The target was a HEPN domain-containing protein from Bacteroidales: MFKLKDNTLDLFQEGAKYLATLSKTLERKSRFDNDLLYSIAAMCCEKLFVALLSHYDEIAEHHMPVALYKQAAEVESDLTPEMQDTCRLINRFESICSLDGFGYKTPNDDELRRIILGLQDIHALVKSRVMDNG

The starting binder was a nanobody (VHH) of 120 residues: QVQLQESGGGSVQAGGSLRLSCVASGSTSNLFVMDWYRQAPGKQRELVAGILSSGIAAYGDFVKGRFTISRDNAKNTVYLQMDSLKPEDTAVYYCAAEVLTPGFTLEEYWGHGTQVTVSS

Modelled complex:
């Protein structure tokens, strides 16, 4: 598959849609369970970082949150350690089937809340680059 | 402004099937989540199914694999295929949609509902 051009605003708006859905769960019960909320959070994180990289004329070389953060940090000086911690927390629940007999890991409500709040901070930074003159 | 129009409701015998449709019109460029809810007399409105523009779907616990939500983004239409219908599925079924505002919040829009009646 080949992409002719990135569309930075479209990527950012996709991430913003995911974030708005996630942010509602801070105030009321979600229609999505924690597994689906995690999937939405991972997509949100990816879209926001890909949009940020696109703003700097960079093509995302990874899709894992910590790796996206590291690539973006080479061109974006305002990324914070707290944003990196958010990426690490999302990474904890990526991938692997746990074969220890206890099934797959799913973030609990507190972990999801921390992820969502961190994504709000990432969104604000990316918005300032893509839409504002922050 | 988004308008939602449901169709496909009606009466059916237990064990039968119905397919509901909901067409969104108006300012649909940021249409993101589309849902089906239902409300039986004397009961609270409850989620039947919801679907993101990406195709990710969630279902209410009572569905137990009997209903399938799907979506045609090009037509701004969401569908609910209801199989193995039971009398307890009798309700008004409402389409709902969420649209991202310029302020990055979600606005909710609701259809007028379509009656589904399942007789024994």
């Amino acid at each position: 598959m080949f992409k002719l051009k990135d569309n930075t605003l479209d990527l950012f708006q996709e991430g913003a849609k995911y974030l708005a859905t996630l942010s509602k769960t801070l105030e009321r019960k979600s229609r999505f369970d924690n597994d689906l909320l995690y999937s939405i959070a991972a997509m949100c994180c990816e879209k926001l970082f890909v949009a940020l990289l696109s703003h700097y004329d960079e093509i995302a070389e990874h899709h894992m949150p910590v790796a996206l953060y590291k690539q973006a940090a080479e061109v974006e000086s305002d990324l914070t350690p707290e944003m990196q911690d958010t990426c690490r927390l999302i990474n904890r629940f990526e991938s692997i089937c746990s074969l220890d007999g206890f099934g797959y890991k799913t973030p609990n409500d507190d972990e999801l809340r921390r992820i969502i709040l961190g994504l709000q901070d990432i969104h604000a930074l990316v918005k300032s680059r893509v839409m504002d003159n922050g | 402004q988004v308008q939602l129009q449901e169709s496909g409701g009606g009466s059916v015998q237990a064990g039968g099937s119905l397919r509901l449709s909901c067409v969104a019109s108006g300012s649909t460029s940021n249409l993101f989540v589309m849902d089906w809810y239902r409300q039986a007399p004397g009961k609270q409105r409850e989620l039947v199914a919801g679907i993101l523009s990406s195709g990710i779907a969630a279902y209410g616990d009572f569905v137990k694999g009997r209903f399938t939500i799907s979506r045609d983004n090009a037509k701004n239409t969401v569908y609910l295929q209801m199989d193995s219908l039971k009398p307890e599925d009798t309700a008004v079924y409402y389409c709902a949609a969420e649209v991202l505002t310029p302020g990055f919040t979600l606005e909710e829009y609701w259809g007028h509902g379509t009656q589904v009646t399942v007789s024994s």

The site was largely helical. On the target, K17, Y18 and T21 faced the binder's CDR1, while the hydrophobic F32, I40 and M43 faced CDR2. The basic K24 and R31 met acidic binder side chains, and F12, A16, H123, K127 and M131 formed a patch under CDR3. Residues are numbered sequentially along each chain, without an antibody numbering scheme. All structures and effects described here were computed rather than measured.

Each candidate was made from the incumbent, the best design up to that point. The first carried F32->W in CDR1 and E98->F in CDR3. When introduced into the starting binder, these mutations were predicted to impair binding severely. Binder F32 had rested against target K17 and Y18, and E98 had formed salt bridges with target K24 and R31. The candidate could not be placed reliably on the target, so its contacts were unknown. A phenyl ring cannot replace a negative charge, which offered a likely cause, although the bulkier tryptophan may have contributed. Neither mutation was kept.

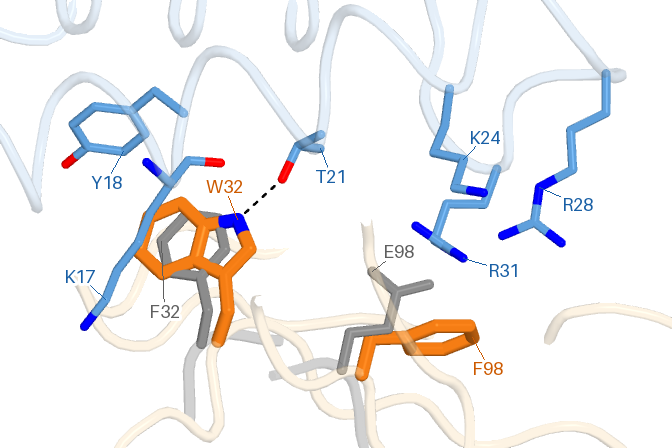
F32->W and E98->F are shown with target K17, Y18, T21, K24, R28 and R31, with old side chains in gray, new ones in orange and target residues in blue. In every panel, a dashed line is a polar contact in that particular model; the text counts only contacts that most of the models share.

With D35->G in CDR1, predicted binding worsened sharply. The aspartate had lain against target R31 and formed a salt bridge with it, whereas the glycine candidate had no dependable pose. Because this mutation came alone, the loss could be assigned to position 35, probably through removal of the charge pair, though glycine can also loosen a backbone. D35 stayed.

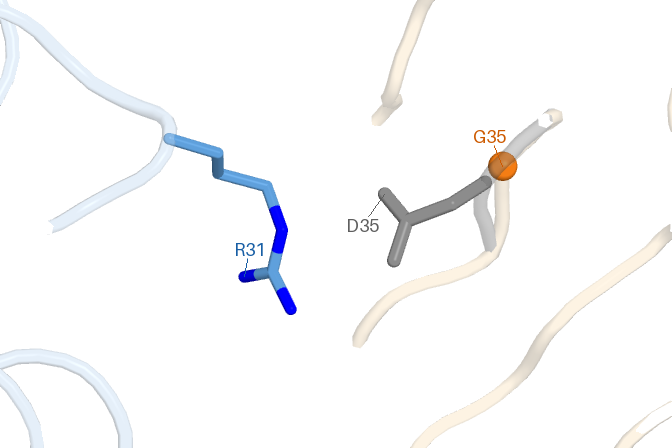
D35->G is shown beside target R31, with the candidate laid onto the earlier pose.

Together, I56->S in CDR2 and F104->I in CDR3 pushed modelled binding far downward. I56 had packed against target M43, and the ring of F104 had spanned target F12, A16, H123, K127 and M131. No trustworthy complex emerged for the candidate. Serine is small and polar, and isoleucine lacks the broad face of a ring, so either could have cost nonpolar contact. The starting design remained the incumbent.

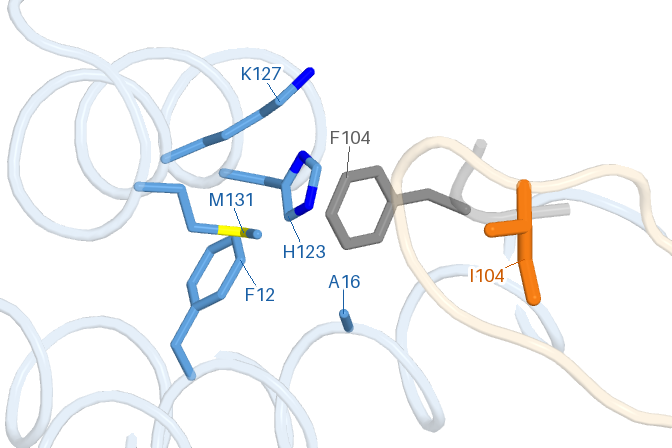
F104->I is superposed on the earlier pose among target F12, A16, H123, K127 and M131.

With S29->K and V33->I, both in CDR1, the target was expected to be held more tightly. V33 had only grazed target T21 and R31, but isoleucine, longer by one carbon, packed against R31. Binder D35 meanwhile ceased to pack against that arginine. Position 29 merely brushed target K17 as either serine or lysine, so the contacts pointed toward I33 without isolating its effect. Both mutations passed into the new incumbent.

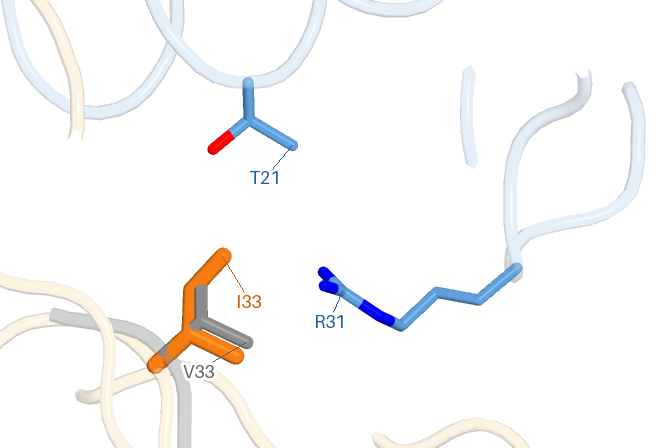
V33->I is shown with target T21 and R31.

When introduced into this incumbent, L52->V in CDR2 and E98->W were predicted to impair binding greatly. L52 had lain against target F32 and I40, and E98 had paired with target K24 and R31. The new binding geometry was too uncertain to interpret. Tryptophan could not supply the salt bridges, and the shorter valine may have reached the hydrophobic patch less well. Both were discarded.

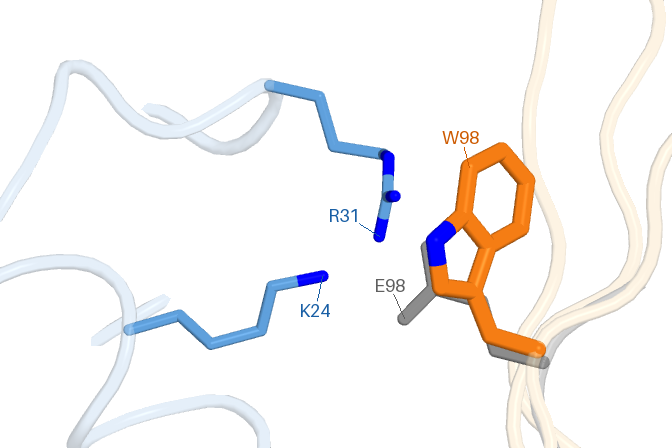
E98->W is laid onto the earlier pose next to target K24 and R31.

Computed binding with F32->Q in the binder's CDR1 improved greatly. The phenylalanine had offered only packing against target K17 and Y18. Glutamine still packed against K17, and it added hydrogen bonds to the backbone of that residue and to target T21. Its amide apparently satisfied polar groups that the ring could not, outweighing both the lost Y18 contact and the loss of packing between binder N30 and target K17. This candidate became the incumbent.

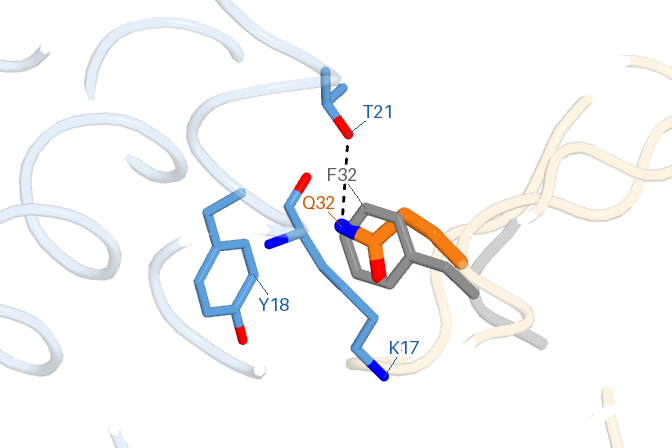
Binder F32->Q is shown with target K17, Y18 and T21.

The pair I33->N in CDR1 and A57->R in CDR2 pushed predicted binding downward. Where isoleucine had packed against target R31, asparagine only skimmed R31 and T21. Arginine at 57 made no more than the glancing contacts that alanine had made with target F32 and L36, and binder I56 lost its packing against target L36. The result was consistent with R31 favoring a nonpolar neighbor at binder position 33, although the added positive charge might also have hurt. The incumbent stood.

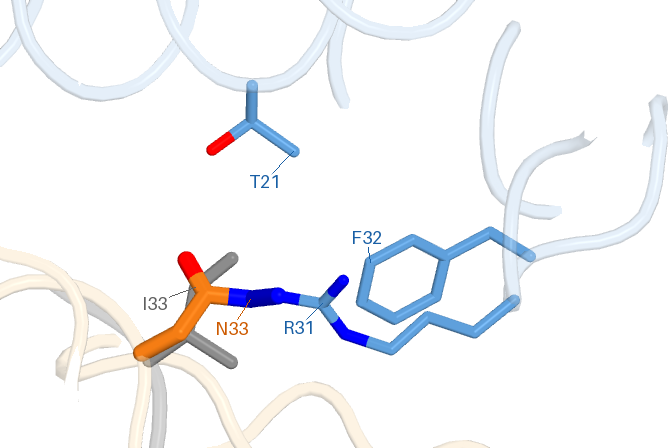
I33->N is shown near target T21, R31 and F32.

With S54->L in CDR2 and E108->K in CDR3, the target was expected to be held much more weakly. Leucine retained the serine's contact with target Y18 and also reached M43. E108, which had formed salt bridges with target K24 and R28 in the starting model, only brushed R28 in the incumbent, and lysine made no lasting contact. These changes did not explain so large a loss. Reversing a charge near basic target residues was one possible cause, and crowding by the leucine another. Neither was retained.

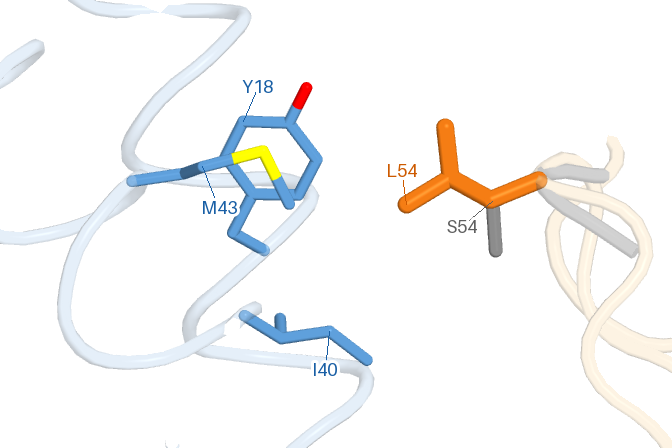
S54->L is shown with target Y18, I40 and M43, with the earlier binder laid onto the new pose.

When introduced together, K29->N in CDR1 and S54->R impaired modelled binding. Position 29 stayed peripheral, losing a faint contact with target D10 and keeping one with K17. R54 still lay against target Y18 and gained a salt bridge with E14, but it also came close to the positive charge of target K47. Repulsion and the cost of desolvating arginine may have outweighed the new pairing, since a charge responds to all its neighbors. The incumbent was unchanged.

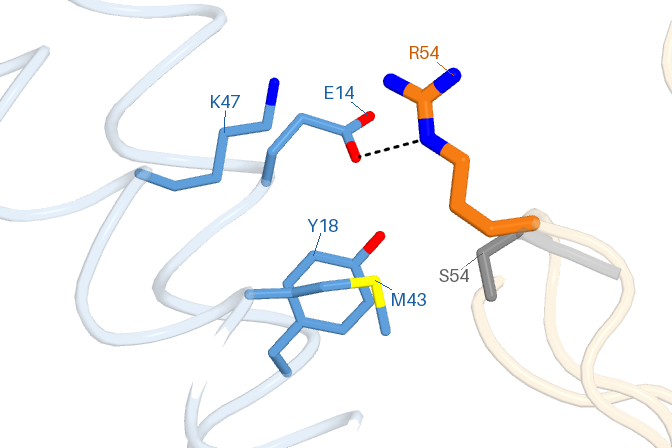
S54->R is shown among target E14, Y18, M43 and K47.

Predicted binding with L52->I and G55->F, both in CDR2, improved. Isoleucine met the same target residues as leucine, F32 and I40, while F55 lightly touched target M43 where glycine had made no steady contact. Their neighbors shifted as well: binder I56 exchanged target L36 for I40, and S54 stopped packing against target Y18. The loop may have settled better on the hydrophobic patch, but neither mutation could be credited alone. Both were carried forward in the new incumbent.

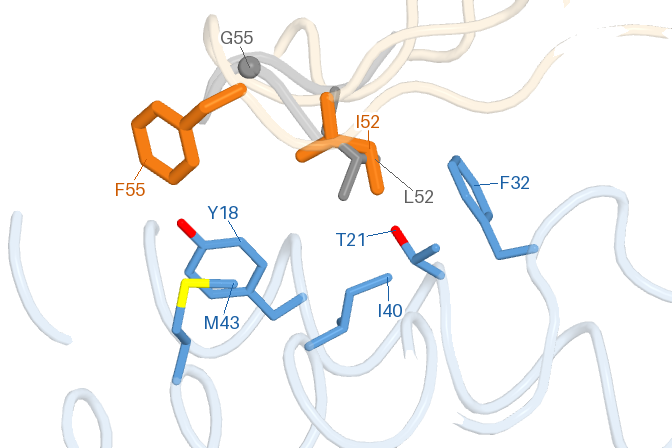
L52->I and G55->F are shown with target Y18, T21, F32, I40 and M43.

Combining L31->F in CDR1 with E98->T drove computed binding steeply downward. L31 had made only marginal contact with target K17, whereas E98 had bridged target K24 and R31. Once again no reliable pose was found, and the candidate was dropped. A small polar replacement for E98 had now fared poorly, as had the large aromatic ones. This suggested that lost charge was the common cause, though every such candidate had carried a second mutation.

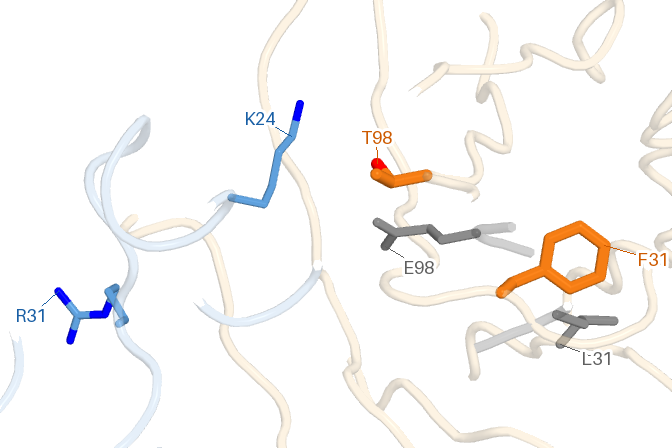
E98->T and L31->F are shown with target K24 and R31.

With F104->H alone, the binder was expected to hold the target far more weakly. Histidine preserved the packing against target F12 and A16 and formed a hydrogen bond with H123, but it no longer packed against H123, K127 or M131. The patch seemed to need a broad nonpolar ring, and the hydrogen bond did not make up the difference. F104 was retained.

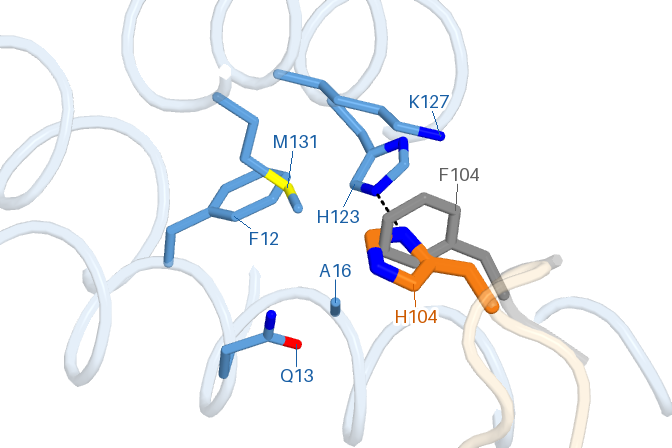
F104->H is shown among target F12, Q13, A16, H123, K127 and M131.

When introduced into the incumbent, Q32->H and the reversion I52->L were predicted to impair binding. Histidine kept the hydrogen bonds to the target's K17 backbone and T21, and leucine kept the contacts with target F32 and I40. Both now also packed against target Y18, as did binder S54. Binder I56 regained target L36, while L106 lost its packing against target K24. A richer set of contacts thus accompanied a poorer result, for which the contacts gave no clear reason. Q32 and I52 stayed.

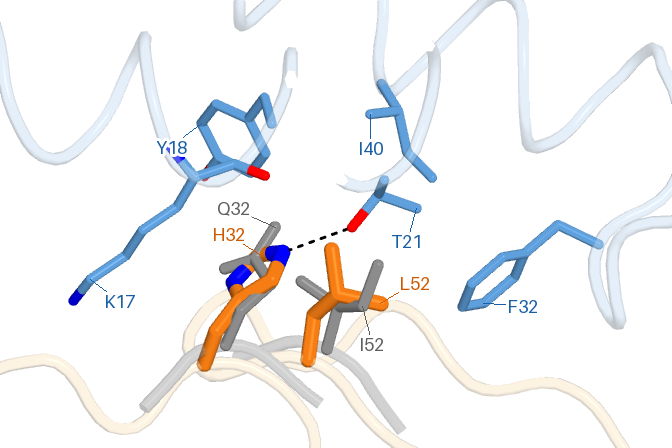
Q32->H and I52->L are shown with target K17, Y18, T21, F32 and I40.

Modelled binding with Q32->L worsened greatly. Like the original phenylalanine, leucine lay against target K17 and Y18, and the hydrogen bonds made by glutamine disappeared. Gains elsewhere did not compensate: binder K29 formed a backbone hydrogen bond with target K17, I33 reached target T21, and I52 reached target Y18. Since leucine and glutamine are similar in size, the comparison suggested that hydrogen bonding was what position 32 chiefly contributed. The mutation was rejected.

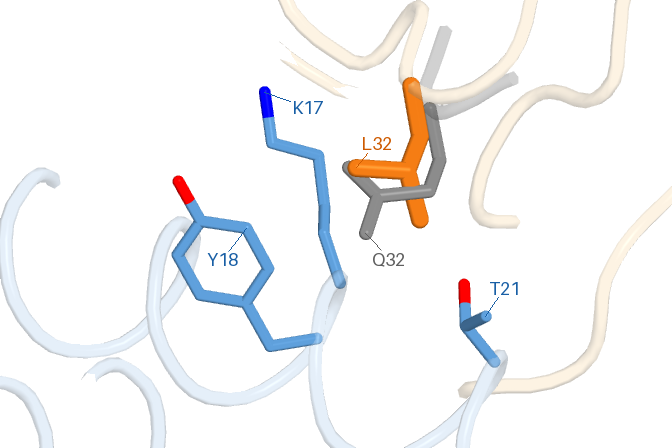
Q32->L is shown with target K17, Y18 and T21.

Together, N30->Q in CDR1 and F55->I in CDR2 left predicted binding about where it was. N30 had only skimmed target Q13 and K17, and the longer glutamine packed against Q13. Isoleucine at 55 gave up the light contact with target M43, and binder I56 again met target L36. Either these peripheral changes mattered little or they offset each other, and the incumbent was kept.

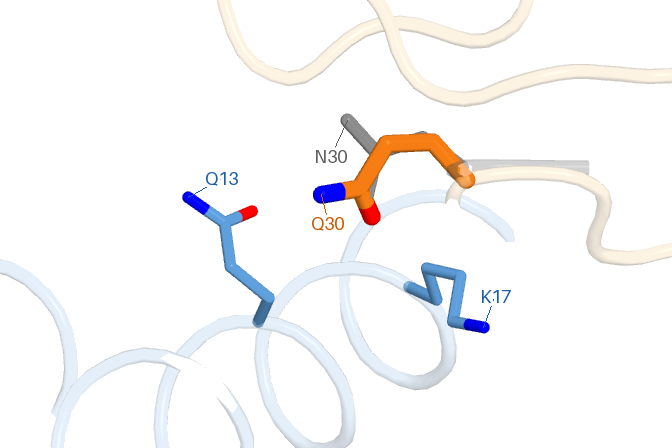
N30->Q is shown beside target Q13 and K17.

The best design overall therefore carried S29->K, F32->Q, V33->I, L52->I and G55->F. It was predicted to bind far better than the starting nanobody, and its interface was modelled with confidence.

Its sequence was: QVQLQESGGGSVQAGGSLRLSCVASGSTKNLQIMDWYRQAPGKQRELVAGIISSFIAAYGDFVKGRFTISRDNAKNTVYLQMDSLKPEDTAVYYCAAEVLTPGFTLEEYWGHGTQVTVSS

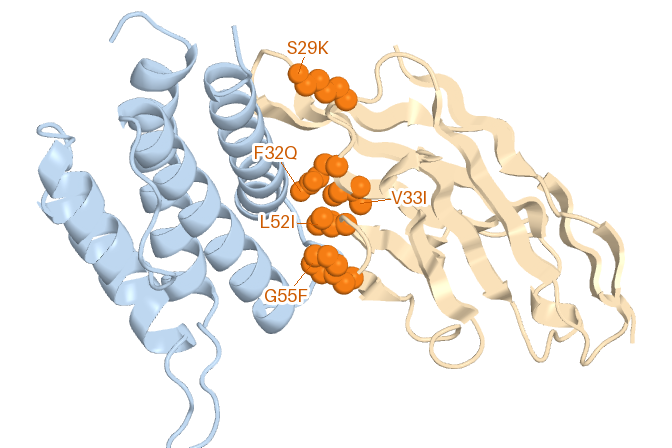
The whole final complex is shown with the target in pale blue, the binder in pale orange and the side chains that differ from the start as orange spheres.

The predictions favored a binder that matched each part of the site with its own chemistry. Target K24 and R31 called for acidic partners, supplied by binder E98 and, for R31, by D35, with I33, L47 and A58 packed around the arginine. The target's K17 backbone and T21 called for a hydrogen-bonding side chain at binder position 32, where glutamine gave the best designs. The hydrophobic surface of target F32, I40 and M43 suited the aliphatic I52 and I56, and the patch formed by target F12, A16, H123, K127 and M131 suited the nonpolar ring of F104. Binder L100 and L106 added packing along the target's helix, although neither was varied.

The predictions disfavored candidates that removed the binder's acidic residues, placed a purely hydrophobic residue at 32, enlarged S54, or put smaller or more polar side chains at the packing positions. An extra contact, hydrogen bond or salt bridge was no assurance of better predicted binding, particularly when it cost an existing interaction or brought like charges together.